# Mutating a nanobody against a pyrin domain-containing protein

The target is a pyrin domain-containing protein from Catarrhini.

Target sequence: MTSPQLEWTLQTLLEQLNEDELKSFKSLLRALPLEDVLQQTRWSEVEEADGKKLAEILIHTSSENWIRSATVTVLEEMNLTELCKMAKAEMLVRPPP

Starting nanobody, numbered sequentially along the chain: QVQLVESGGGLVQAGGSLRLSCAASGIISSIIGMGWYRQAPGKERELVAGITIRNDVTYYADSVKGRFTISRDNAKNTVYLQMNSLKPEDTAVYYCAAMTLSAGVPSYWGQGTQVTVSS

Here is the predicted structure of the unmutated complex.
């Protein structure tokens, strides 16, 4: 699994959200147990981030496993069923041979 | 359902430029992102650049930032990769790929176009 693929997938998912949905995503994300670097150093950047910036912040501050789990958890809570299916598929599917 | 056809590959000297094109046809309304991957002999296929279809937000691998530019035609059926300042390590088969909402990974792939950069 590569960080560039995860970052691009995460960016593409977050860019499907409208402004209100992105705000809700960030609010629900804040309620999760954040990894230390994100909580201590970059959370202030999240509040102003668009989808591309948010993906970059998460990739550089959090483990891939945390990102996958958090993304699925928040999208489920938002009842965004199709985006949640996409997030689960990307996090479980190996690259083609 | 979706066919992707790459063109524009070839042989070029180091420092030169190439422009790759990827024409999409078929049932393209489900595509949310398109991108370019490359695979050199003996290596795994790697993401080079991506673009979102709704709003043209781009992504670049670090190895190509500042040298490659991904873009789309206004008609949104064709995606381009402008490759400048080419290096021998850019030599690979380049594949166009399309990501749909329901699949979560690129679901459609072109047949590939060879790019060879000679020193």
């Amino acid at each position: 699994m590569t960080s560039p693929q995860l970052e691009w997938t995460l960016q593409t998912l977050l860019e499907q959200l409208n402004e209100d949905e992105l705000k809700s995503f960030k609010s629900l994300l804040r309620a999760l147990p954040l990894e230390d670097v994100l909580q201590q150093t970059r959370w202030s950047e999240v509040e102003e981030a668009d989808g591309k910036k948010l993906a970059e912040i998460l990739i550089h501050t959090s483990s891939e496993n945390w990102i996958r789990s958090a993304t699925v958890t928040v999208l489920e809570e938002m009842n965004l069923t199709e985006l949640c299916k996409m997030a689960k598929a990307e996090m479980l599917v190996r690259p083609p041979p | 359902q979706v066919q992707l056809v790459e063109s524009g590959g070839g042989l070029v000297q180091a420092g030169g430029s190439l422009r790759l094109s990827c024409a999409a046809s078929g049932i393209i309304s489900s595509i949310i992102g398109m991108g370019w991957y490359r695979q050199a002999p003996g290596k795994e296929r790697e993401l080079v650049a991506g673009i979102t279809i709704r709003n043209d937000v781009t992504y670049y691998a670090d190895s190509v930032k500042g040298r490659f530019t991904i873009s789309r035609d206004n008609a949104k059926n064709t995606v381009y990769l402008q490759m400048n300042s080419l290096k021998p390590e850019d030599t690979a088969v380049y594949y166009c790929a399309a990501m749909t909402l329901s699949a979560g990974v690129p679901s459609y792939w072109g047949q590939g176009t060879q790019v060879t950069v000679s020193s």

The structures and effects described here are computed predictions, and no binding has been measured.

## Step 1: Ile51Thr and Tyr59Gly

Together, these CDR2 mutations are predicted to be severely damaging. In the parent sequence, here the starting nanobody, Ile51 only grazes target Trp8, while Tyr59 packs against target Pro4, Glu7 and Trp8. The variant has no reliable pose. Glycine removes a broad aromatic surface and loosens the backbone, which is a plausible cause, but Ile51Thr may also contribute.

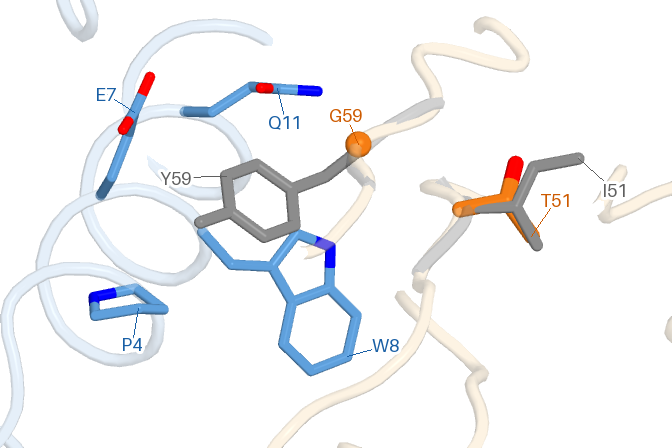
Tyr59Gly and Ile51Thr laid onto the parent's pose near target Pro4, Glu7, Trp8 and Gln11, with old side chains gray, new ones orange and target residues blue. Dashes in these pictures mark polar contacts in a single prediction; the text goes by what most predictions agree on, which may be fewer bonds.

## Step 2: Thr58Arg

Thr58Arg, in CDR2, is predicted to weaken binding greatly. Thr58 hydrogen-bonds through its backbone to target Gln11 and Lys52, and with arginine the model cannot place the nanobody confidently. Arginine has the same backbone groups, so the trouble may be that a long side chain disturbs their positioning.

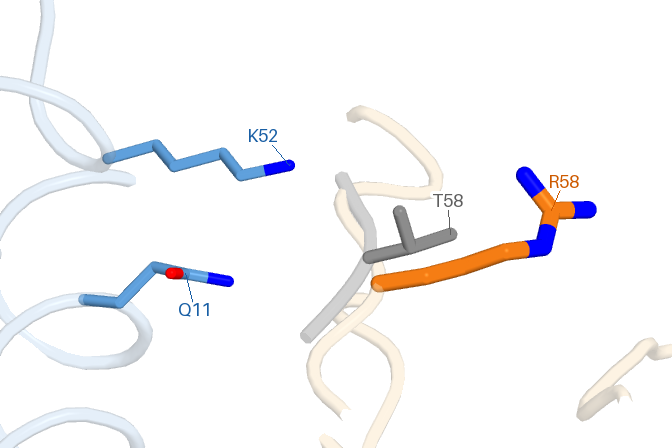
Thr58Arg with target Gln11 and Lys52.

## Step 3: Met99Asn

The modelled interface deteriorates sharply with Met99Asn, in CDR3. Methionine packs against Trp8, Thr12 and Met86 of the target, bridging two helical segments. Asparagine is shorter and polar, and probably cannot fill this largely nonpolar site. No dependable pose emerges.

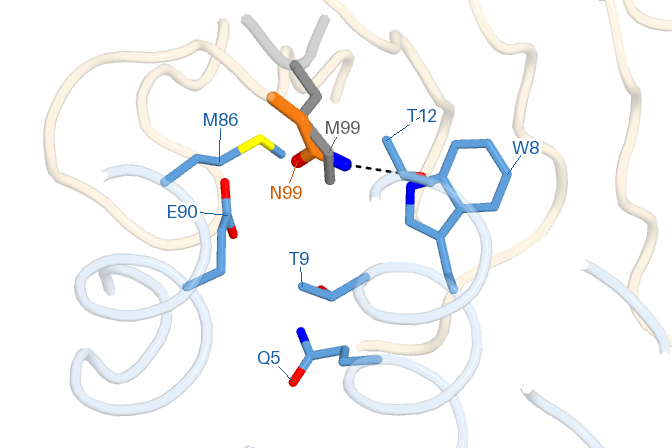
Met99Asn among target Trp8, Thr9, Thr12, Met86 and Glu90.

## Step 4: Thr58Tyr

Tyrosine at CDR2 position 58 is predicted to be highly deleterious. The parent's backbone bonds to target Gln11 and Lys52 give way to an uncertain pose. Tyrosine is uncharged, so its resemblance to arginine in outcome points to size, or to the loss of threonine's branched shape, more than to charge.

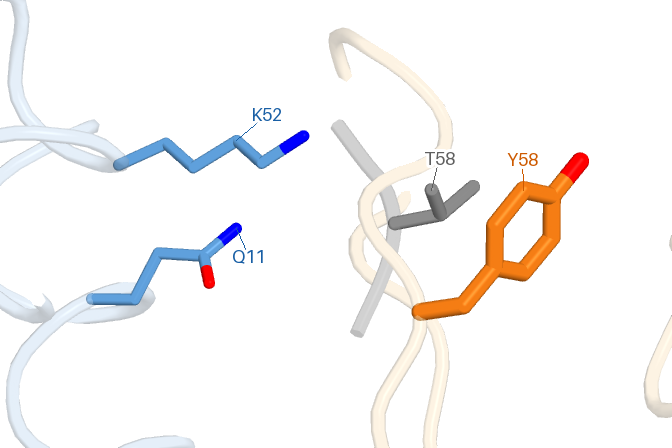
Thr58Tyr beside target Gln11 and Lys52.

## Step 5: Gly33Arg

Gly33Arg, in CDR1, is predicted to be deleterious, though less so than the preceding mutations. Gly33 makes only glancing contact with target Trp8, and the arginine variant lacks a trustworthy pose. A glycine with little contact can still lie close to the target, and the space here is probably too small for a long, charged side chain.

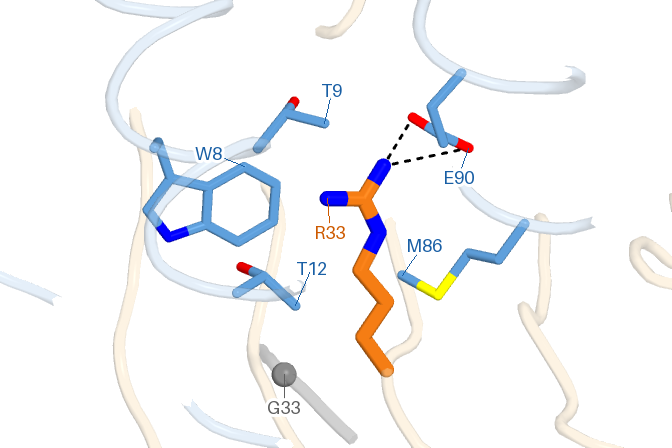
Gly33Arg near target Trp8, Thr9, Thr12, Met86 and Glu90.

## Step 6: Gly50Glu and Arg54Tyr

This CDR2 pair is predicted to weaken binding substantially. In the parent, Gly50 brushes target Trp8 and Arg54 hydrogen-bonds to the backbone of target Glu15. The variant cannot be placed with confidence. Glutamate may crowd the tryptophan ring with a charged group, and tyrosine may fail to replace arginine's bond, but the two effects cannot be separated.

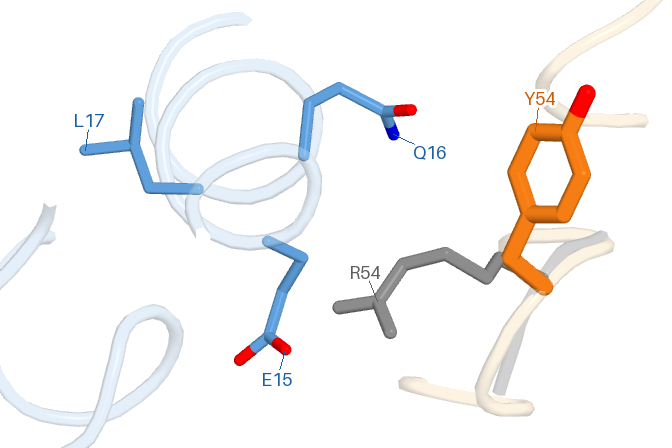
Arg54Tyr laid onto the parent's pose beside target Glu15, Gln16 and Leu17.

## Step 7: Thr100Val and Ala103Pro

The modelled interface improves with these two CDR3 mutations. Val100, like the threonine before it, scarcely reaches target Met86. Ala103 grazes target Ala89, whereas Pro103 keeps no steady contact.

The gains lie elsewhere. Nanobody Thr52 now packs on target Trp8, and nanobody Pro106 on target Ala89 and Glu90, although framework Tyr37 loses its hydrogen bond to target Gln5. Proline restricts the backbone and valine replaces a hydroxyl with a methyl group, so the pair may settle the loop into a more suitable shape. Neither can be credited alone, and both enter the parent sequence.

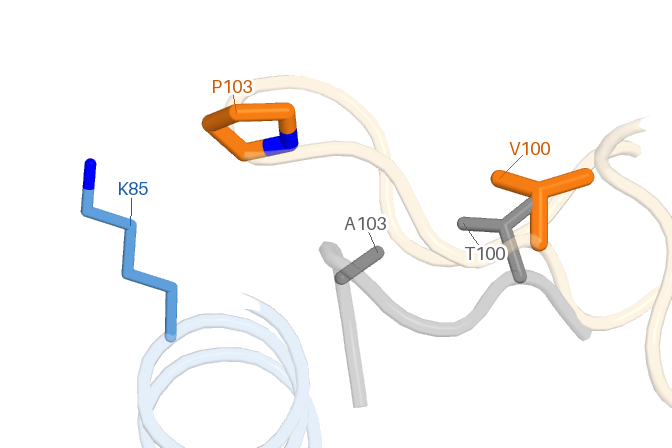
Ala103Pro and Thr100Val with target Lys85, the old binder laid onto the new pose.

## Step 8: Met99Phe and Val100Thr

Introducing Met99Phe while returning CDR3 position 100 to threonine is predicted to be very damaging. In the new parent, Met99 packs on target Trp8, Thr9, Thr12 and Met86, and Val100 has only a slight contact with Met86. The variant gives no credible pose. Threonine was compatible with a pose in the starting design, which casts suspicion on the rigid phenyl ring, although this step does not isolate it.

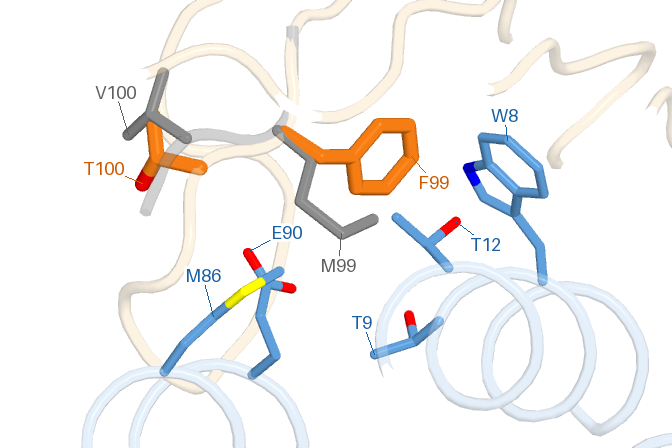
Met99Phe and Val100Thr laid onto the parent's pose near target Trp8, Thr9, Thr12, Met86 and Glu90.

## Step 9: Leu101His

With Leu101His, in CDR3, the modelled interface deteriorates markedly. Leucine lies against target Glu82, Leu83 and Met86, while histidine leaves the pose unresolved. The target's leucine and methionine offer a greasy surface that probably suits an aliphatic side chain better than a flat, polar ring, even with a glutamate nearby.

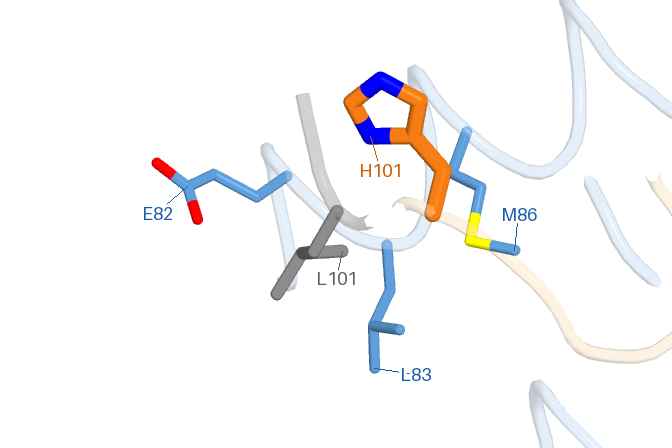
Leu101His laid onto the parent's pose against target Glu82, Leu83 and Met86.

## Step 10: Gly50Thr

Gly50Thr, in CDR2, is predicted to be strongly deleterious. Glycine's faint contact with target Trp8 is replaced by no well-defined pose at all. This single mutation shows that changing position 50 is enough to upset the model. As with glutamate in step 6, the added side chain may occupy room that the tryptophan needs.

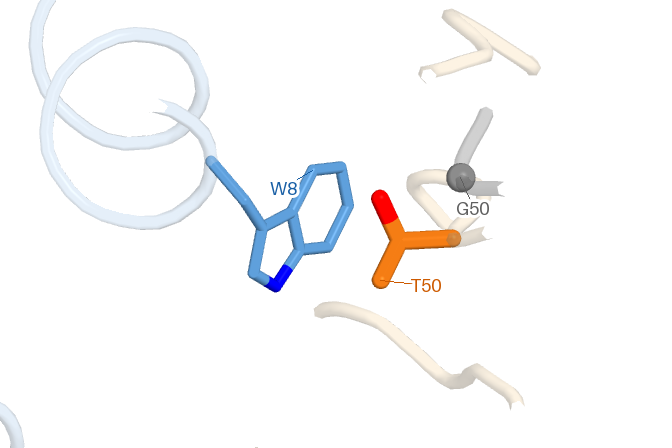
Gly50Thr next to target Trp8.

## Step 11: Gly33Ala

Gly33Ala, in CDR1, is predicted to strengthen binding greatly. Glycine only skims target Trp8 and Thr12, whereas alanine packs against Trp8. Nanobody Tyr37 also regains its hydrogen bond to target Gln5.

Read alongside Gly33Arg, this suggests a small cavity beside the tryptophan that a methyl group fills and arginine overflows. Alanine may also steady the backbone. Ala33 joins Val100 and Pro103 in the parent sequence.

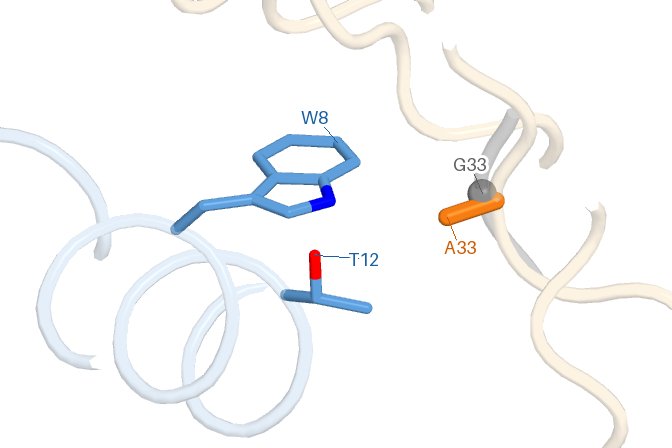
Gly33Ala with target Trp8 and Thr12.

## Step 12: Met99Phe

On its own, Met99Phe in CDR3 is predicted to be severely damaging. The parent's methionine packs on target Trp8, Thr12 and Met86, and phenylalanine again yields no reliable pose, this time with Val100 in place. Hydrophobicity alone is evidently insufficient. The site seems to need a slender chain that can bend between its neighbours.

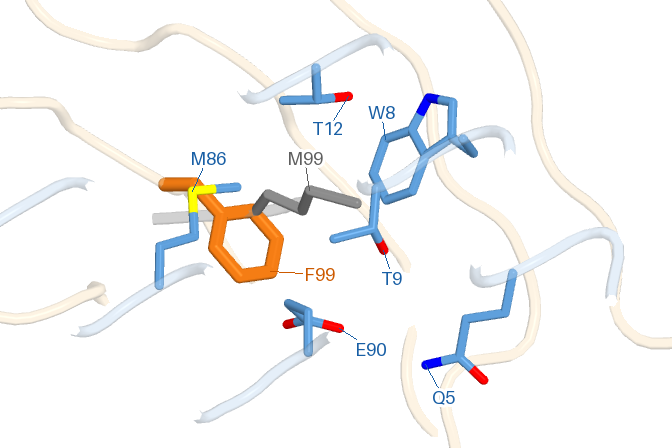
Met99Phe among target Trp8, Thr9, Thr12, Met86 and Glu90.

## Step 13: Arg54Glu and Val57His

These CDR2 mutations are jointly predicted to weaken binding by a wide margin. In the parent, Arg54 bonds to the backbone of target Glu15, and Val57 packs on target Glu15 and Lys52. The variant's placement is uncertain. Glutamate cannot donate arginine's hydrogen bond and brings negative charge toward an acidic residue, while histidine may be too bulky for valine's place. Either could be responsible.

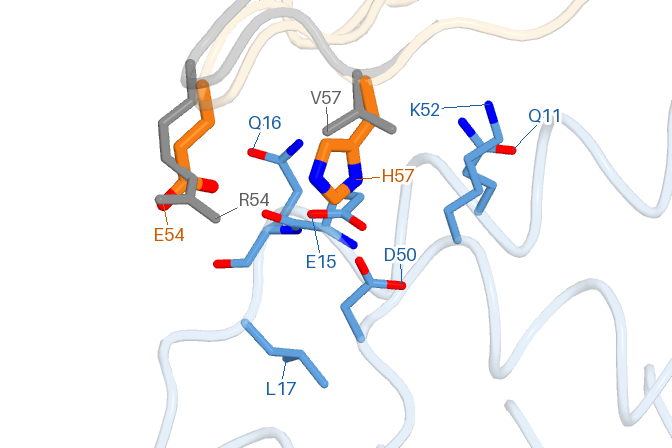
Val57His and Arg54Glu laid onto the parent's pose near target Gln11, Glu15, Gln16 and Lys52.

## Step 14: Met99Arg and Pro106Thr

This CDR3 pair is predicted to be highly deleterious. Met99 packs on target Trp8, Thr12 and Met86. Arg99 gives up Trp8, but packs on Thr9, Thr12 and Met86, hydrogen-bonds to both threonines and forms a salt bridge with target Glu90. Pro106 only grazes Glu90, whereas Thr106 hydrogen-bonds to it and packs on it and on target Ala89.

Elsewhere, nanobody Ala33, Leu47 and Arg54 gain packing on target Thr12, Gln5 and Glu15, respectively. Nanobody Ile32 loses Thr12, and Tyr37 loses both its bond and its packing with Gln5.

New polar contacts therefore do not guarantee a better prediction. They may fail to repay the cost of burying a charge and losing contact with the tryptophan, or the loop may miss its proline.

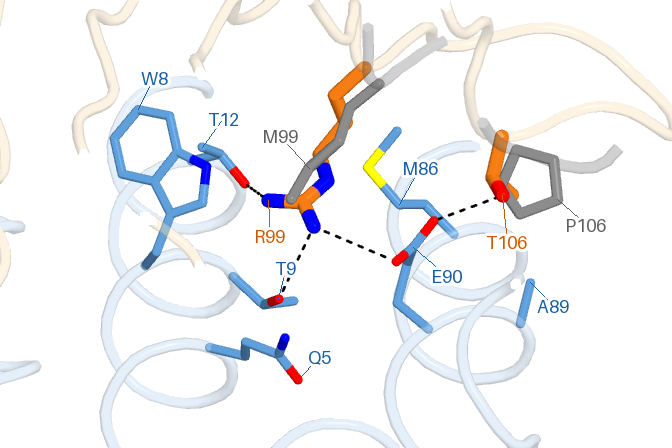
Met99Arg and Pro106Thr with target Trp8, Thr9, Thr12, Met86, Ala89 and Glu90.

## Step 15: Tyr59Leu and Ser107Asp

The modelled interface deteriorates badly when Tyr59Leu in CDR2 is combined with Ser107Asp in CDR3. In the parent, Tyr59 covers target Pro4, Glu7 and Trp8, and Ser107 hydrogen-bonds to target Glu90. No convincing pose remains. Leucine lacks tyrosine's flat face, and aspartate would set one carboxylate against another, so both mutations are plausible causes.

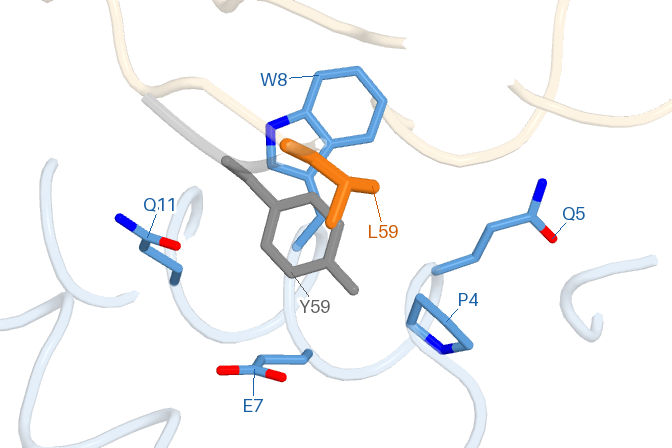
Tyr59Leu near target Pro4, Gln5, Glu7, Trp8 and Gln11.

## Step 16: Asn55Ser

Asn55Ser, in CDR2, is predicted to weaken binding considerably. Yet serine hydrogen-bonds to target Glu15 just as asparagine does, and nanobody Arg54 gains a bond to the backbone of target Gln16. The contacts do not explain the loss. Asparagine often stabilizes tight turns, but such a role here is only a conjecture.

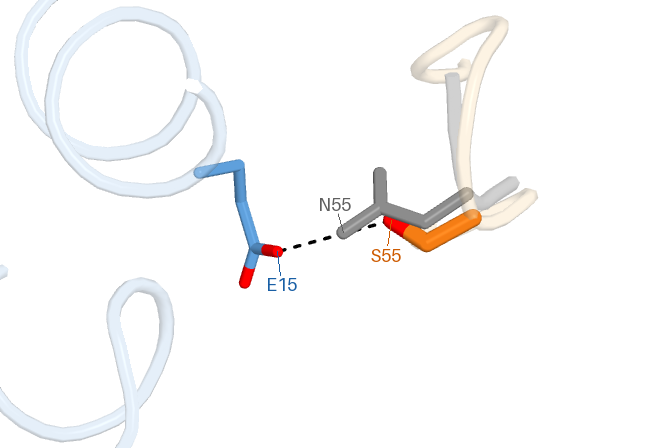
Asn55Ser beside target Glu15.

## Step 17: Met99Leu and Pro106Ser

A strongly damaging effect is predicted for these CDR3 mutations. The parent has Met99 against target Trp8, Thr12 and Met86, with Pro106 lightly touching target Glu90, while the variant has no secure pose. Leucine is usually a conservative replacement for methionine, but its branch may fit poorly here. Serine may also loosen the loop, so the fault cannot be assigned to leucine alone.

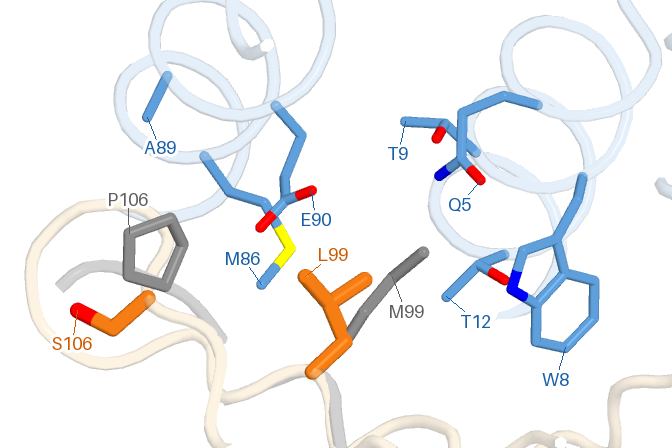
Met99Leu and Pro106Ser laid onto the parent's pose near target Trp8, Thr12, Met86, Ala89 and Glu90.

## Step 18: Ile32Val

Ile32Val, in CDR1, is predicted to be neutral. Isoleucine packs on target Thr12, Gln16 and Met86, and valine, one carbon smaller, keeps the latter two. Nanobody Ala33 picks up packing on Thr12, and Met99 on target Glu90, which may offset the loss. With no clear gain, the parent sequence keeps Ile32.

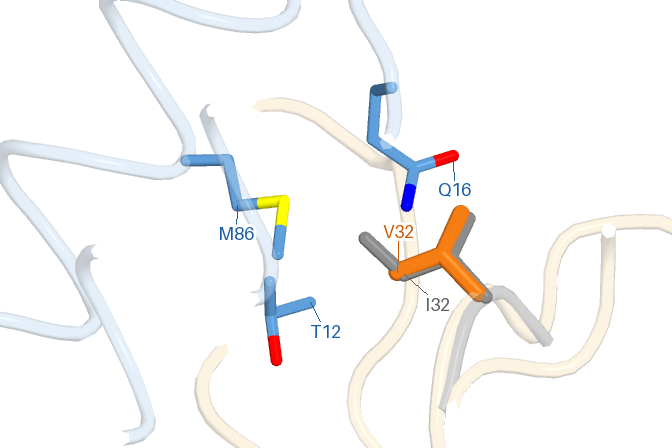
Ile32Val with target Thr12, Gln16 and Met86.

## Step 19: Thr58Lys

Lysine at CDR2 position 58 is predicted to be very deleterious. It preserves threonine's backbone hydrogen bonds to target Gln11 and Lys52, so the contacts do not account for the result. Repulsion from Lys52 is possible but would not explain Thr58Tyr. An inference that covers arginine, tyrosine and lysine is that compact, β-branched threonine best supports the local strand.

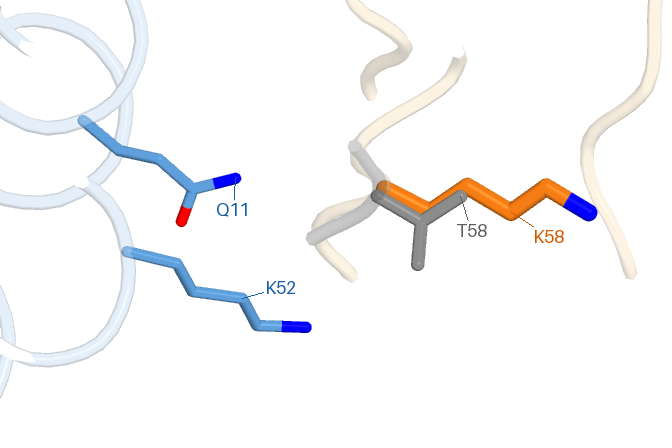
Thr58Lys with target Gln11 and Lys52.

## The resulting design

The best design carries Gly33Ala, Thr100Val and Ala103Pro. Its modelled interface is much improved over the starting one, although confidence in that interface is only moderate.

Final sequence: QVQLVESGGGLVQAGGSLRLSCAASGIISSIIAMGWYRQAPGKERELVAGITIRNDVTYYADSVKGRFTISRDNAKNTVYLQMNSLKPEDTAVYYCAAMVLSPGVPSYWGQGTQVTVSS

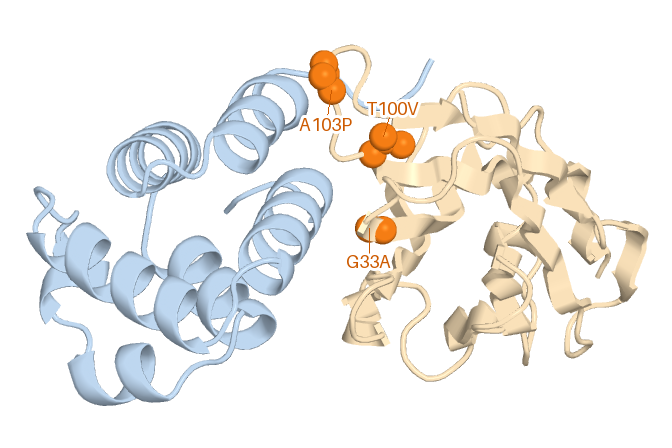
The final complex, with the target pale blue, the binder pale orange and the side chains that differ from the start as orange spheres.

## What the predictions favor against this target

The predictions favor a close, largely nonpolar fit around target Trp8, which is met by nanobody Ala33, Leu47, Thr52, Tyr59 and Met99. Position 33 does best with alanine, and position 50 with glycine. Position 99 favors flexible methionine, which also reaches target Thr12 and Met86. Aliphatic side chains cover the rest of the Met86 patch: leucine at 101, and isoleucine or valine at 32. Val100 and Pro103 are favored as a pair, possibly for their effect on CDR3 shape.

Around this core, the predictions favor keeping Asn55 toward target Glu15, and Thr58 with its backbone bonded to target Gln11 and Lys52. Arg54, Val57, Tyr59, Pro106 and Ser107 also appear worth keeping, although each was changed only in combination. Ser107 bonds to target Glu90, and the framework adds untested contacts from Tyr37 to target Gln5 and from Arg45 and Trp109 to the target's proline-rich tail.

The changes to avoid are bulk at positions 33, 50 and 58, polar or aromatic replacements at 99 and 101, and serine at 55. Extra hydrogen bonds or salt bridges are not reason enough to accept a mutation, especially if it disturbs the packing around target Trp8.